The target was a DUF7668 domain-containing protein from Alphaproteobacteria. Its site spread across several strands and the neighboring helices and loops, mixing nonpolar side chains with acidic ones.

Target sequence: MTEVPVLKDADASHPVPTIWRSSLTHLVEMVAGMLPSEEPGPFAMDDLIRWRSNISRYGASIGGVPDESWETSVVQWMDGYWDVLVDLFSADGQRTDLVMSVQIFESESGYEFKVDSIHVP

The binder was an antibody Fv, its VH and VL chains each numbered sequentially rather than by an antibody scheme.

Starting design: VH: EVQLVESGAEVKKPGSSVKVSCMASGGSFSDHTFSWVRQAPGQGLEWMGGIYPLKNMKNYAQKFQGRVTITADASTSTVYMELSSLRSEDTAVYYCARHGPPSEEDYSYFALGVWGQGTTVTVSS VL: QSALTQPASLSGSPGQSITISCSGSSSDLGKGNPVSWYQQHPGKAPKLIIYDDSKRPSGVSDRLSGSKSGTTASLTISGLQAEDEADYYCSSLLRILYFVFGGGTKLTVL

Every structure and binding effect described here was computed, not measured. A script chose the mutations, and each candidate was built on and compared with the baseline, the best design so far.

The first candidate changed VH tyrosine 107 to proline, and predicted binding stayed about the same. In CDR-H3, the tyrosine had rested against target Val120 and hydrogen-bonded through its backbone to target Asp97. Proline only grazed both, suggesting that those contacts were dispensable or offset by new packing between VH Tyr109 and target Val99. The baseline stood.

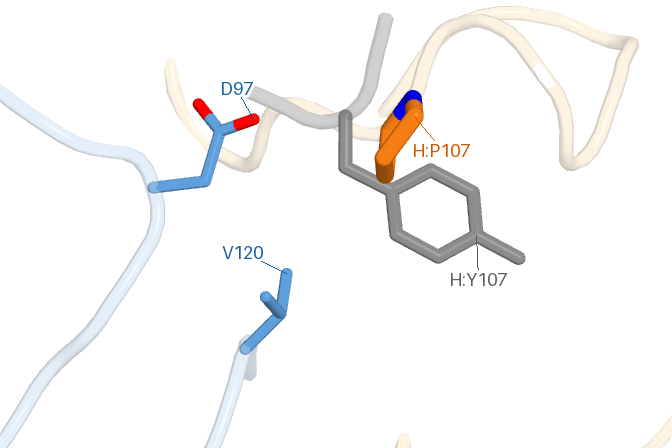
VH tyrosine 107 to proline beside target Asp97 and Val120, with the old side chain gray, the new one orange and target residues blue. In every panel, a dashed line is a polar contact in that particular model; the description keeps to bonds found in a majority of the models.

Next came VH aspartate 106 to threonine with VH phenylalanine 110 to histidine, a probable gain in predicted affinity. Threonine settled against target Val120 and removed a negative charge near target Asp97, which may have eased repulsion. Histidine lay against target Arg95, as phenylalanine had. This candidate could not separate their contributions, and both entered the baseline.

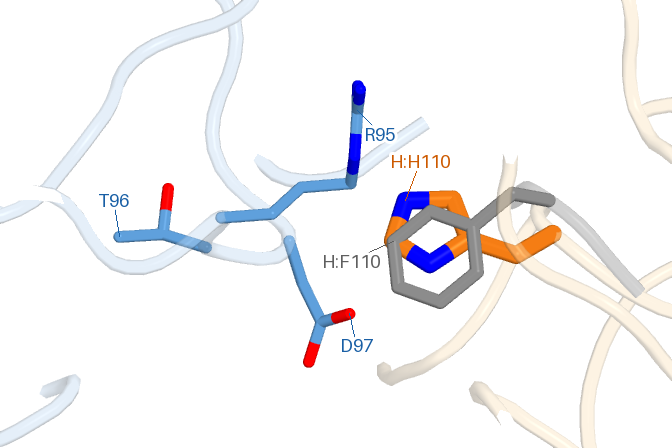
VH phenylalanine 110 to histidine, with target Arg95, Thr96 and Asp97.

VH methionine 57 to arginine, paired with VL arginine 95 to histidine, was a large loss for modelled binding. The methionine had covered target Val75, Gln76, Asp83 and Leu85, while the VL arginine had leaned on target Thr72 and Val74. A charge may have suited methionine's partly nonpolar patch poorly, but the candidate could not be placed reliably, leaving no new contacts to explain the loss. Neither mutation was kept.

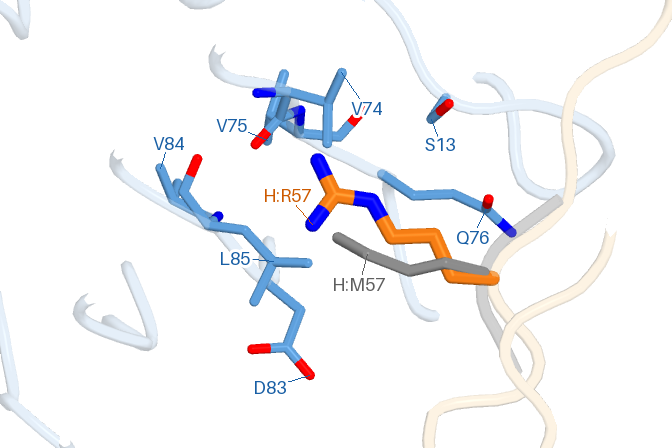
VH methionine 57 to arginine, laid onto the earlier design's pose near target Val75, Gln76, Asp83 and Leu85.

The candidate with VH threonine 106 to aspartate and VL arginine 95 to glycine was a weaker predicted binder than the baseline. The restored aspartate gave up the contact with target Val120, and glycine, having no side chain, lost target Val74 and only brushed Thr72. The salt bridge from VH Lys55 to target Asp83 also disappeared. Either mutation could have been responsible, and both were dropped.

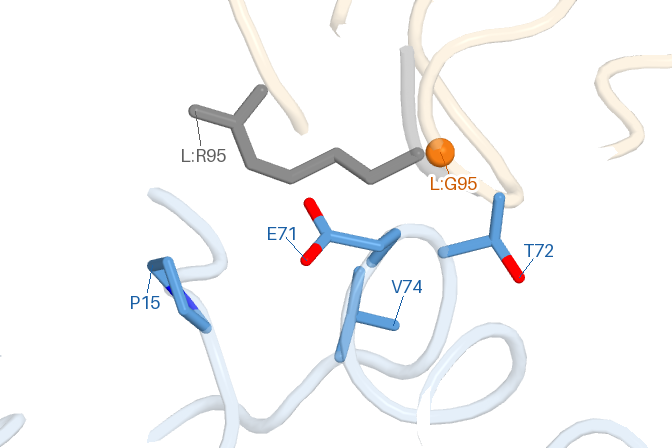
VL arginine 95 to glycine, with target Pro15, Glu71, Thr72 and Val74.

With VL proline 34 to aspartate and VL arginine 95 to serine, the Fv was expected to associate far less readily. The CDR-L1 proline had packed against target Arg95, whereas aspartate sat near target Asp97, a likely source of repulsion. Serine kept target Thr72 but lost Val74, and VH Tyr109 lost its hold on target Asp87, Asp97 and Val99. The pair was discarded.

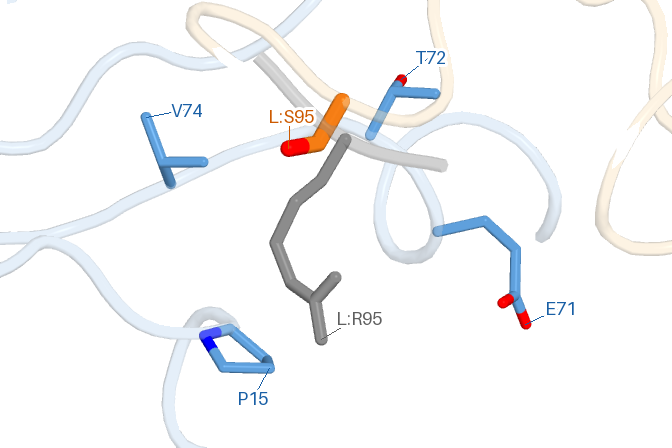
VL arginine 95 to serine, with target Pro15, Glu71, Thr72 and Val74.

In the prediction, VL leucine 93 to phenylalanine made binding stronger. This CDR-L3 leucine had scarcely reached target Thr72, while the larger ring packed against it. The closer fit apparently outweighed a lost backbone hydrogen bond between VL Gly32 and target Arg95. The mutation joined the baseline.

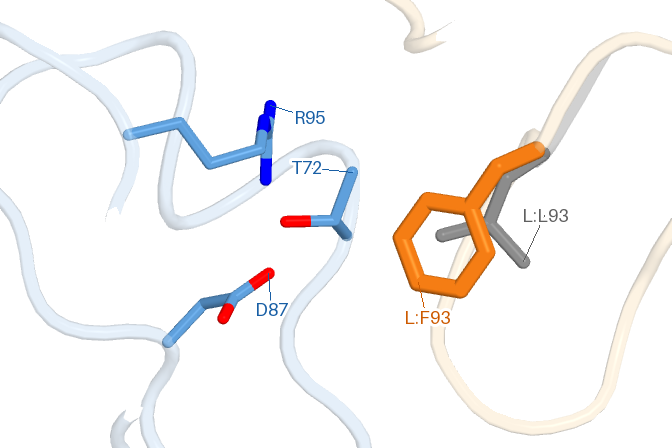
VL leucine 93 to phenylalanine, with target Thr72, Asp87 and Arg95.

For VH threonine 33 to phenylalanine with VH tyrosine 52 to tryptophan, computed binding deteriorated. In CDR-H2, the tyrosine had touched target Leu85 and Pro121 and hydrogen-bonded to His119. Tryptophan met Leu85 and His119 without that bond, while the CDR-H1 phenylalanine took over Pro121, which threonine had only skimmed. VH Lys55 also lost its hydrogen bond to target Ser101. Added bulk seemed a poor trade for polar contacts, and the baseline stood.

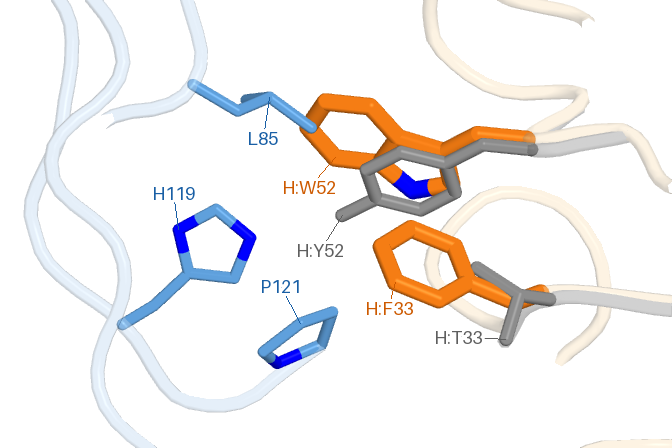
VH tyrosine 52 to tryptophan and threonine 33 to phenylalanine, with target Leu85, His119 and Pro121.

VH tyrosine 109 to histidine probably made no real difference to predicted affinity. The smaller ring still lay against target Asp97 and Pro121 but gave up Val99 and the hydrogen bond to Asp87. Those contacts may have mattered little, or the returning bond between VL Gly32 and target Arg95 may have compensated. Tyrosine stayed.

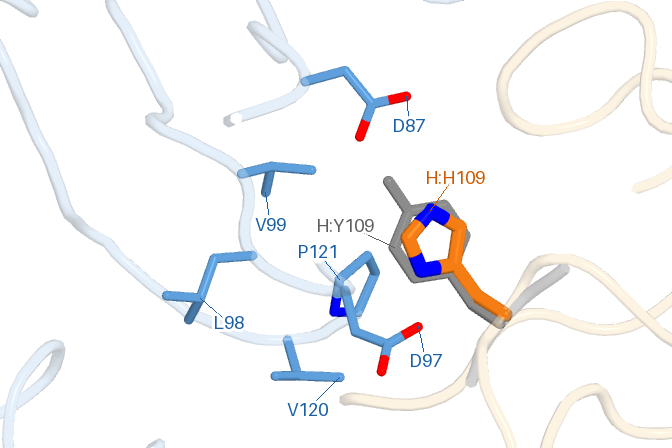
VH tyrosine 109 to histidine, with target Asp87, Asp97, Val99 and Pro121.

VL isoleucine 96 to proline was a large loss for predicted binding. Isoleucine had made a backbone-to-backbone hydrogen bond with target Thr72 and nestled against Val74 and Leu85. Proline touched target Thr72, Ser73 and Val74 but lost Leu85 and the bond, plausibly because it has no backbone NH to donate. Farther away, VH Lys55 lost its salt bridge to target Asp83. Isoleucine was retained.

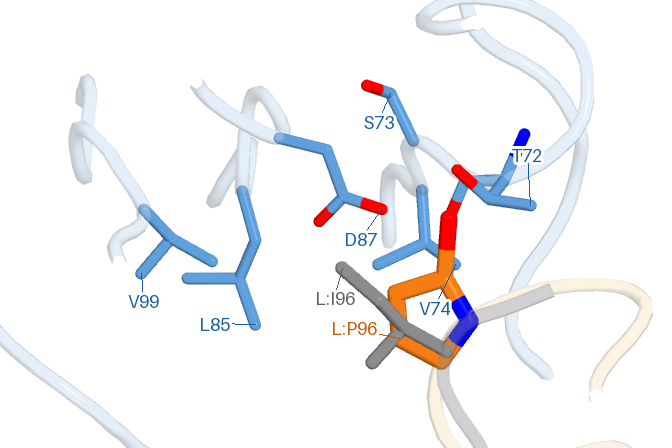
VL isoleucine 96 to proline, with target Thr72, Ser73, Val74 and Leu85.

The candidate combining VH histidine 32 to tryptophan with VL isoleucine 96 to histidine was modelled as a far weaker binder and set aside. The original CDR-H1 histidine had only grazed target Pro121. Losing isoleucine's nonpolar fit was a plausible cause, given the proline result, but no trustworthy pose emerged and the tryptophan could not be cleared of blame.

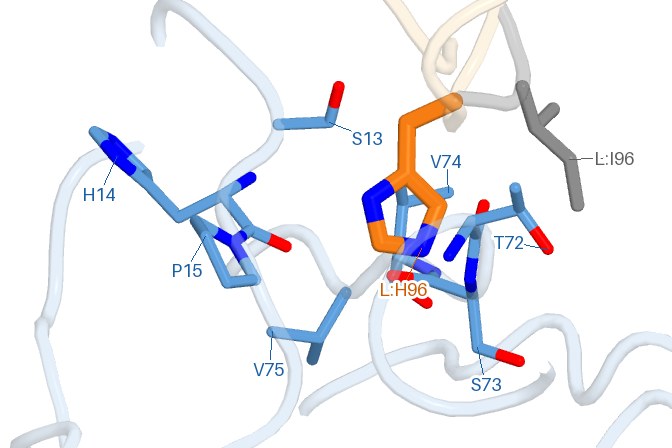
VL isoleucine 96 to histidine, laid onto the earlier design's pose near target Thr72, Ser73 and Val74.

Carrying VH tyrosine 52 to serine and VH serine 108 to lysine, the Fv was expected to associate much less readily. The new serine made no lasting contact, abandoning target Leu85, His119 and Pro121. Position 108 went from brushing target Asp97 to forming a backbone hydrogen bond with it. The missing tyrosine looked the likelier cause, though it was not tested alone, and neither mutation was kept.

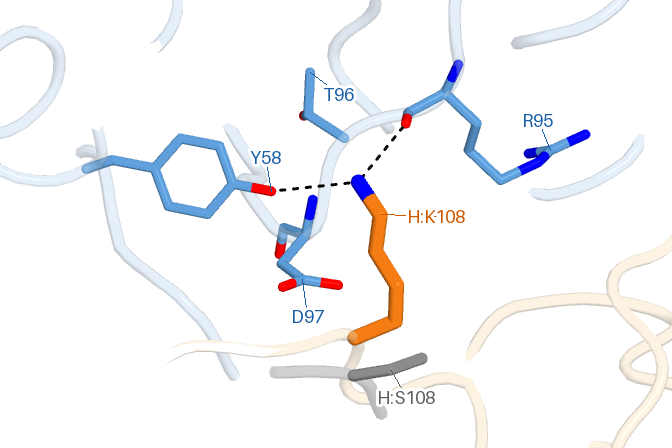
VH serine 108 to lysine, with target Tyr58, Arg95, Thr96 and Asp97.

VH tyrosine 107 to arginine with VL leucine 94 to proline was predicted to strengthen binding. Both positions touched the target only lightly before and after, so their own contacts explained little. Nearby, VH Tyr109 and His110 gained hydrogen bonds to target Asp97, while Tyr109 released target Asp87 and Val99 and His110 left target Arg95. Arginine may have complemented the acidic surface, or proline may have steadied CDR-L3. Both were carried forward.

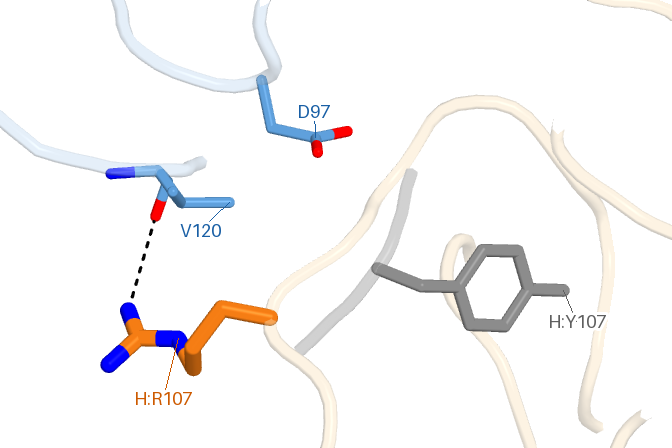
VH tyrosine 107 to arginine, with target Asp97 and Val120.

On changing VH histidine 110 back to phenylalanine, computed binding deteriorated. Histidine had by now been hydrogen-bonding to target Asp97 and the backbone of Thr96. Phenylalanine packed against both and target Arg95, but its ring could form neither bond. This lone mutation suggested that a polar ring served better here, at least in this baseline, and histidine stayed.

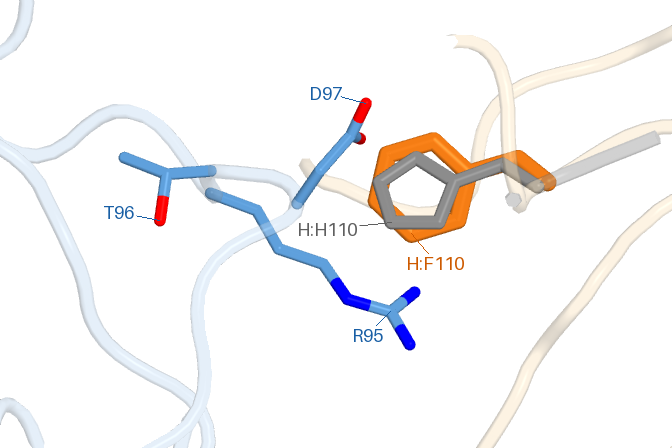
VH histidine 110 to phenylalanine, with target Arg95, Thr96 and Asp97.

VH tyrosine 52 to arginine with VH asparagine 59 to leucine read as a large loss in predicted affinity. Arginine kept the hydrogen bond to target His119 but lost the packing against Leu85 and Pro121, hinting that the bond alone was not enough. Leucine, however, also replaced asparagine's hydrogen bond to target Ser13 with simple packing, so the blame could not be divided. Both were dropped.

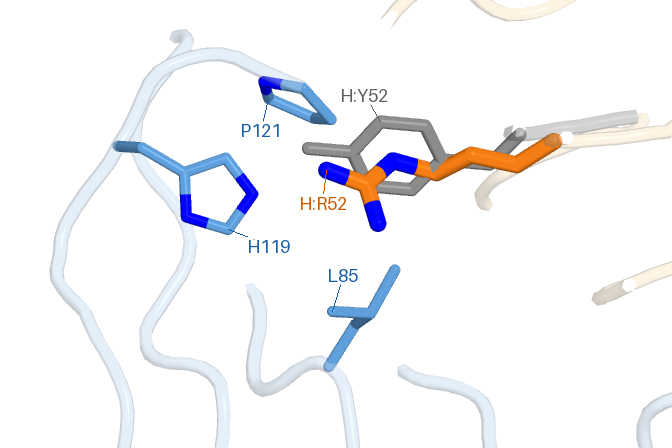
VH tyrosine 52 to arginine, with target Leu85, His119 and Pro121.

The best design combined VH aspartate 106 to threonine, tyrosine 107 to arginine and phenylalanine 110 to histidine with VL leucine 93 to phenylalanine and leucine 94 to proline. It was predicted to bind far better than the start, with a confidently modelled interface.

Final design: VH: EVQLVESGAEVKKPGSSVKVSCMASGGSFSDHTFSWVRQAPGQGLEWMGGIYPLKNMKNYAQKFQGRVTITADASTSTVYMELSSLRSEDTAVYYCARHGPPSEETRSYHALGVWGQGTTVTVSS VL: QSALTQPASLSGSPGQSITISCSGSSSDLGKGNPVSWYQQHPGKAPKLIIYDDSKRPSGVSDRLSGSKSGTTASLTISGLQAEDEADYYCSSFPRILYFVFGGGTKLTVL

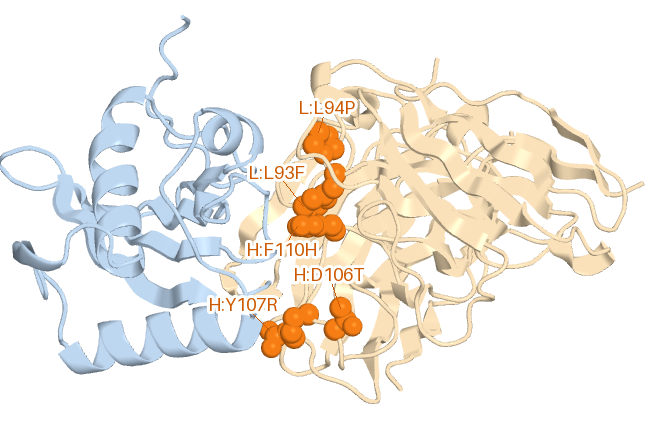
The whole final complex, with the target pale blue, the binder pale orange and side chains that differ from the start as orange spheres.

Against this target, the predictions favored an intact CDR-H2. There, VH Tyr52 offered a ring to target Leu85 and Pro121 and a hydrogen bond to His119, while VH Lys55 supplied a positive charge for target Asp83 and Asp116. Nonpolar VH Met57 covered the strands, and polar VH Asn59 bonded to target Ser13. In CDR-L3, they favored Ile96, with its nonpolar side chain and free backbone NH, an aromatic ring at VL 93 and, less certainly, the long arginine at VL 95. In CDR-H3, they favored a hydrogen-bonding histidine at VH 110 facing target Asp97, while VH 107 and 109 tolerated change. The things to avoid, mostly inferred from paired mutations, were added negative charge near target Asp97, replacements for VH Tyr52 or VL Ile96, and packing bought at the cost of the hydrogen bonds to target Ser13, Thr72, Asp97 or His119.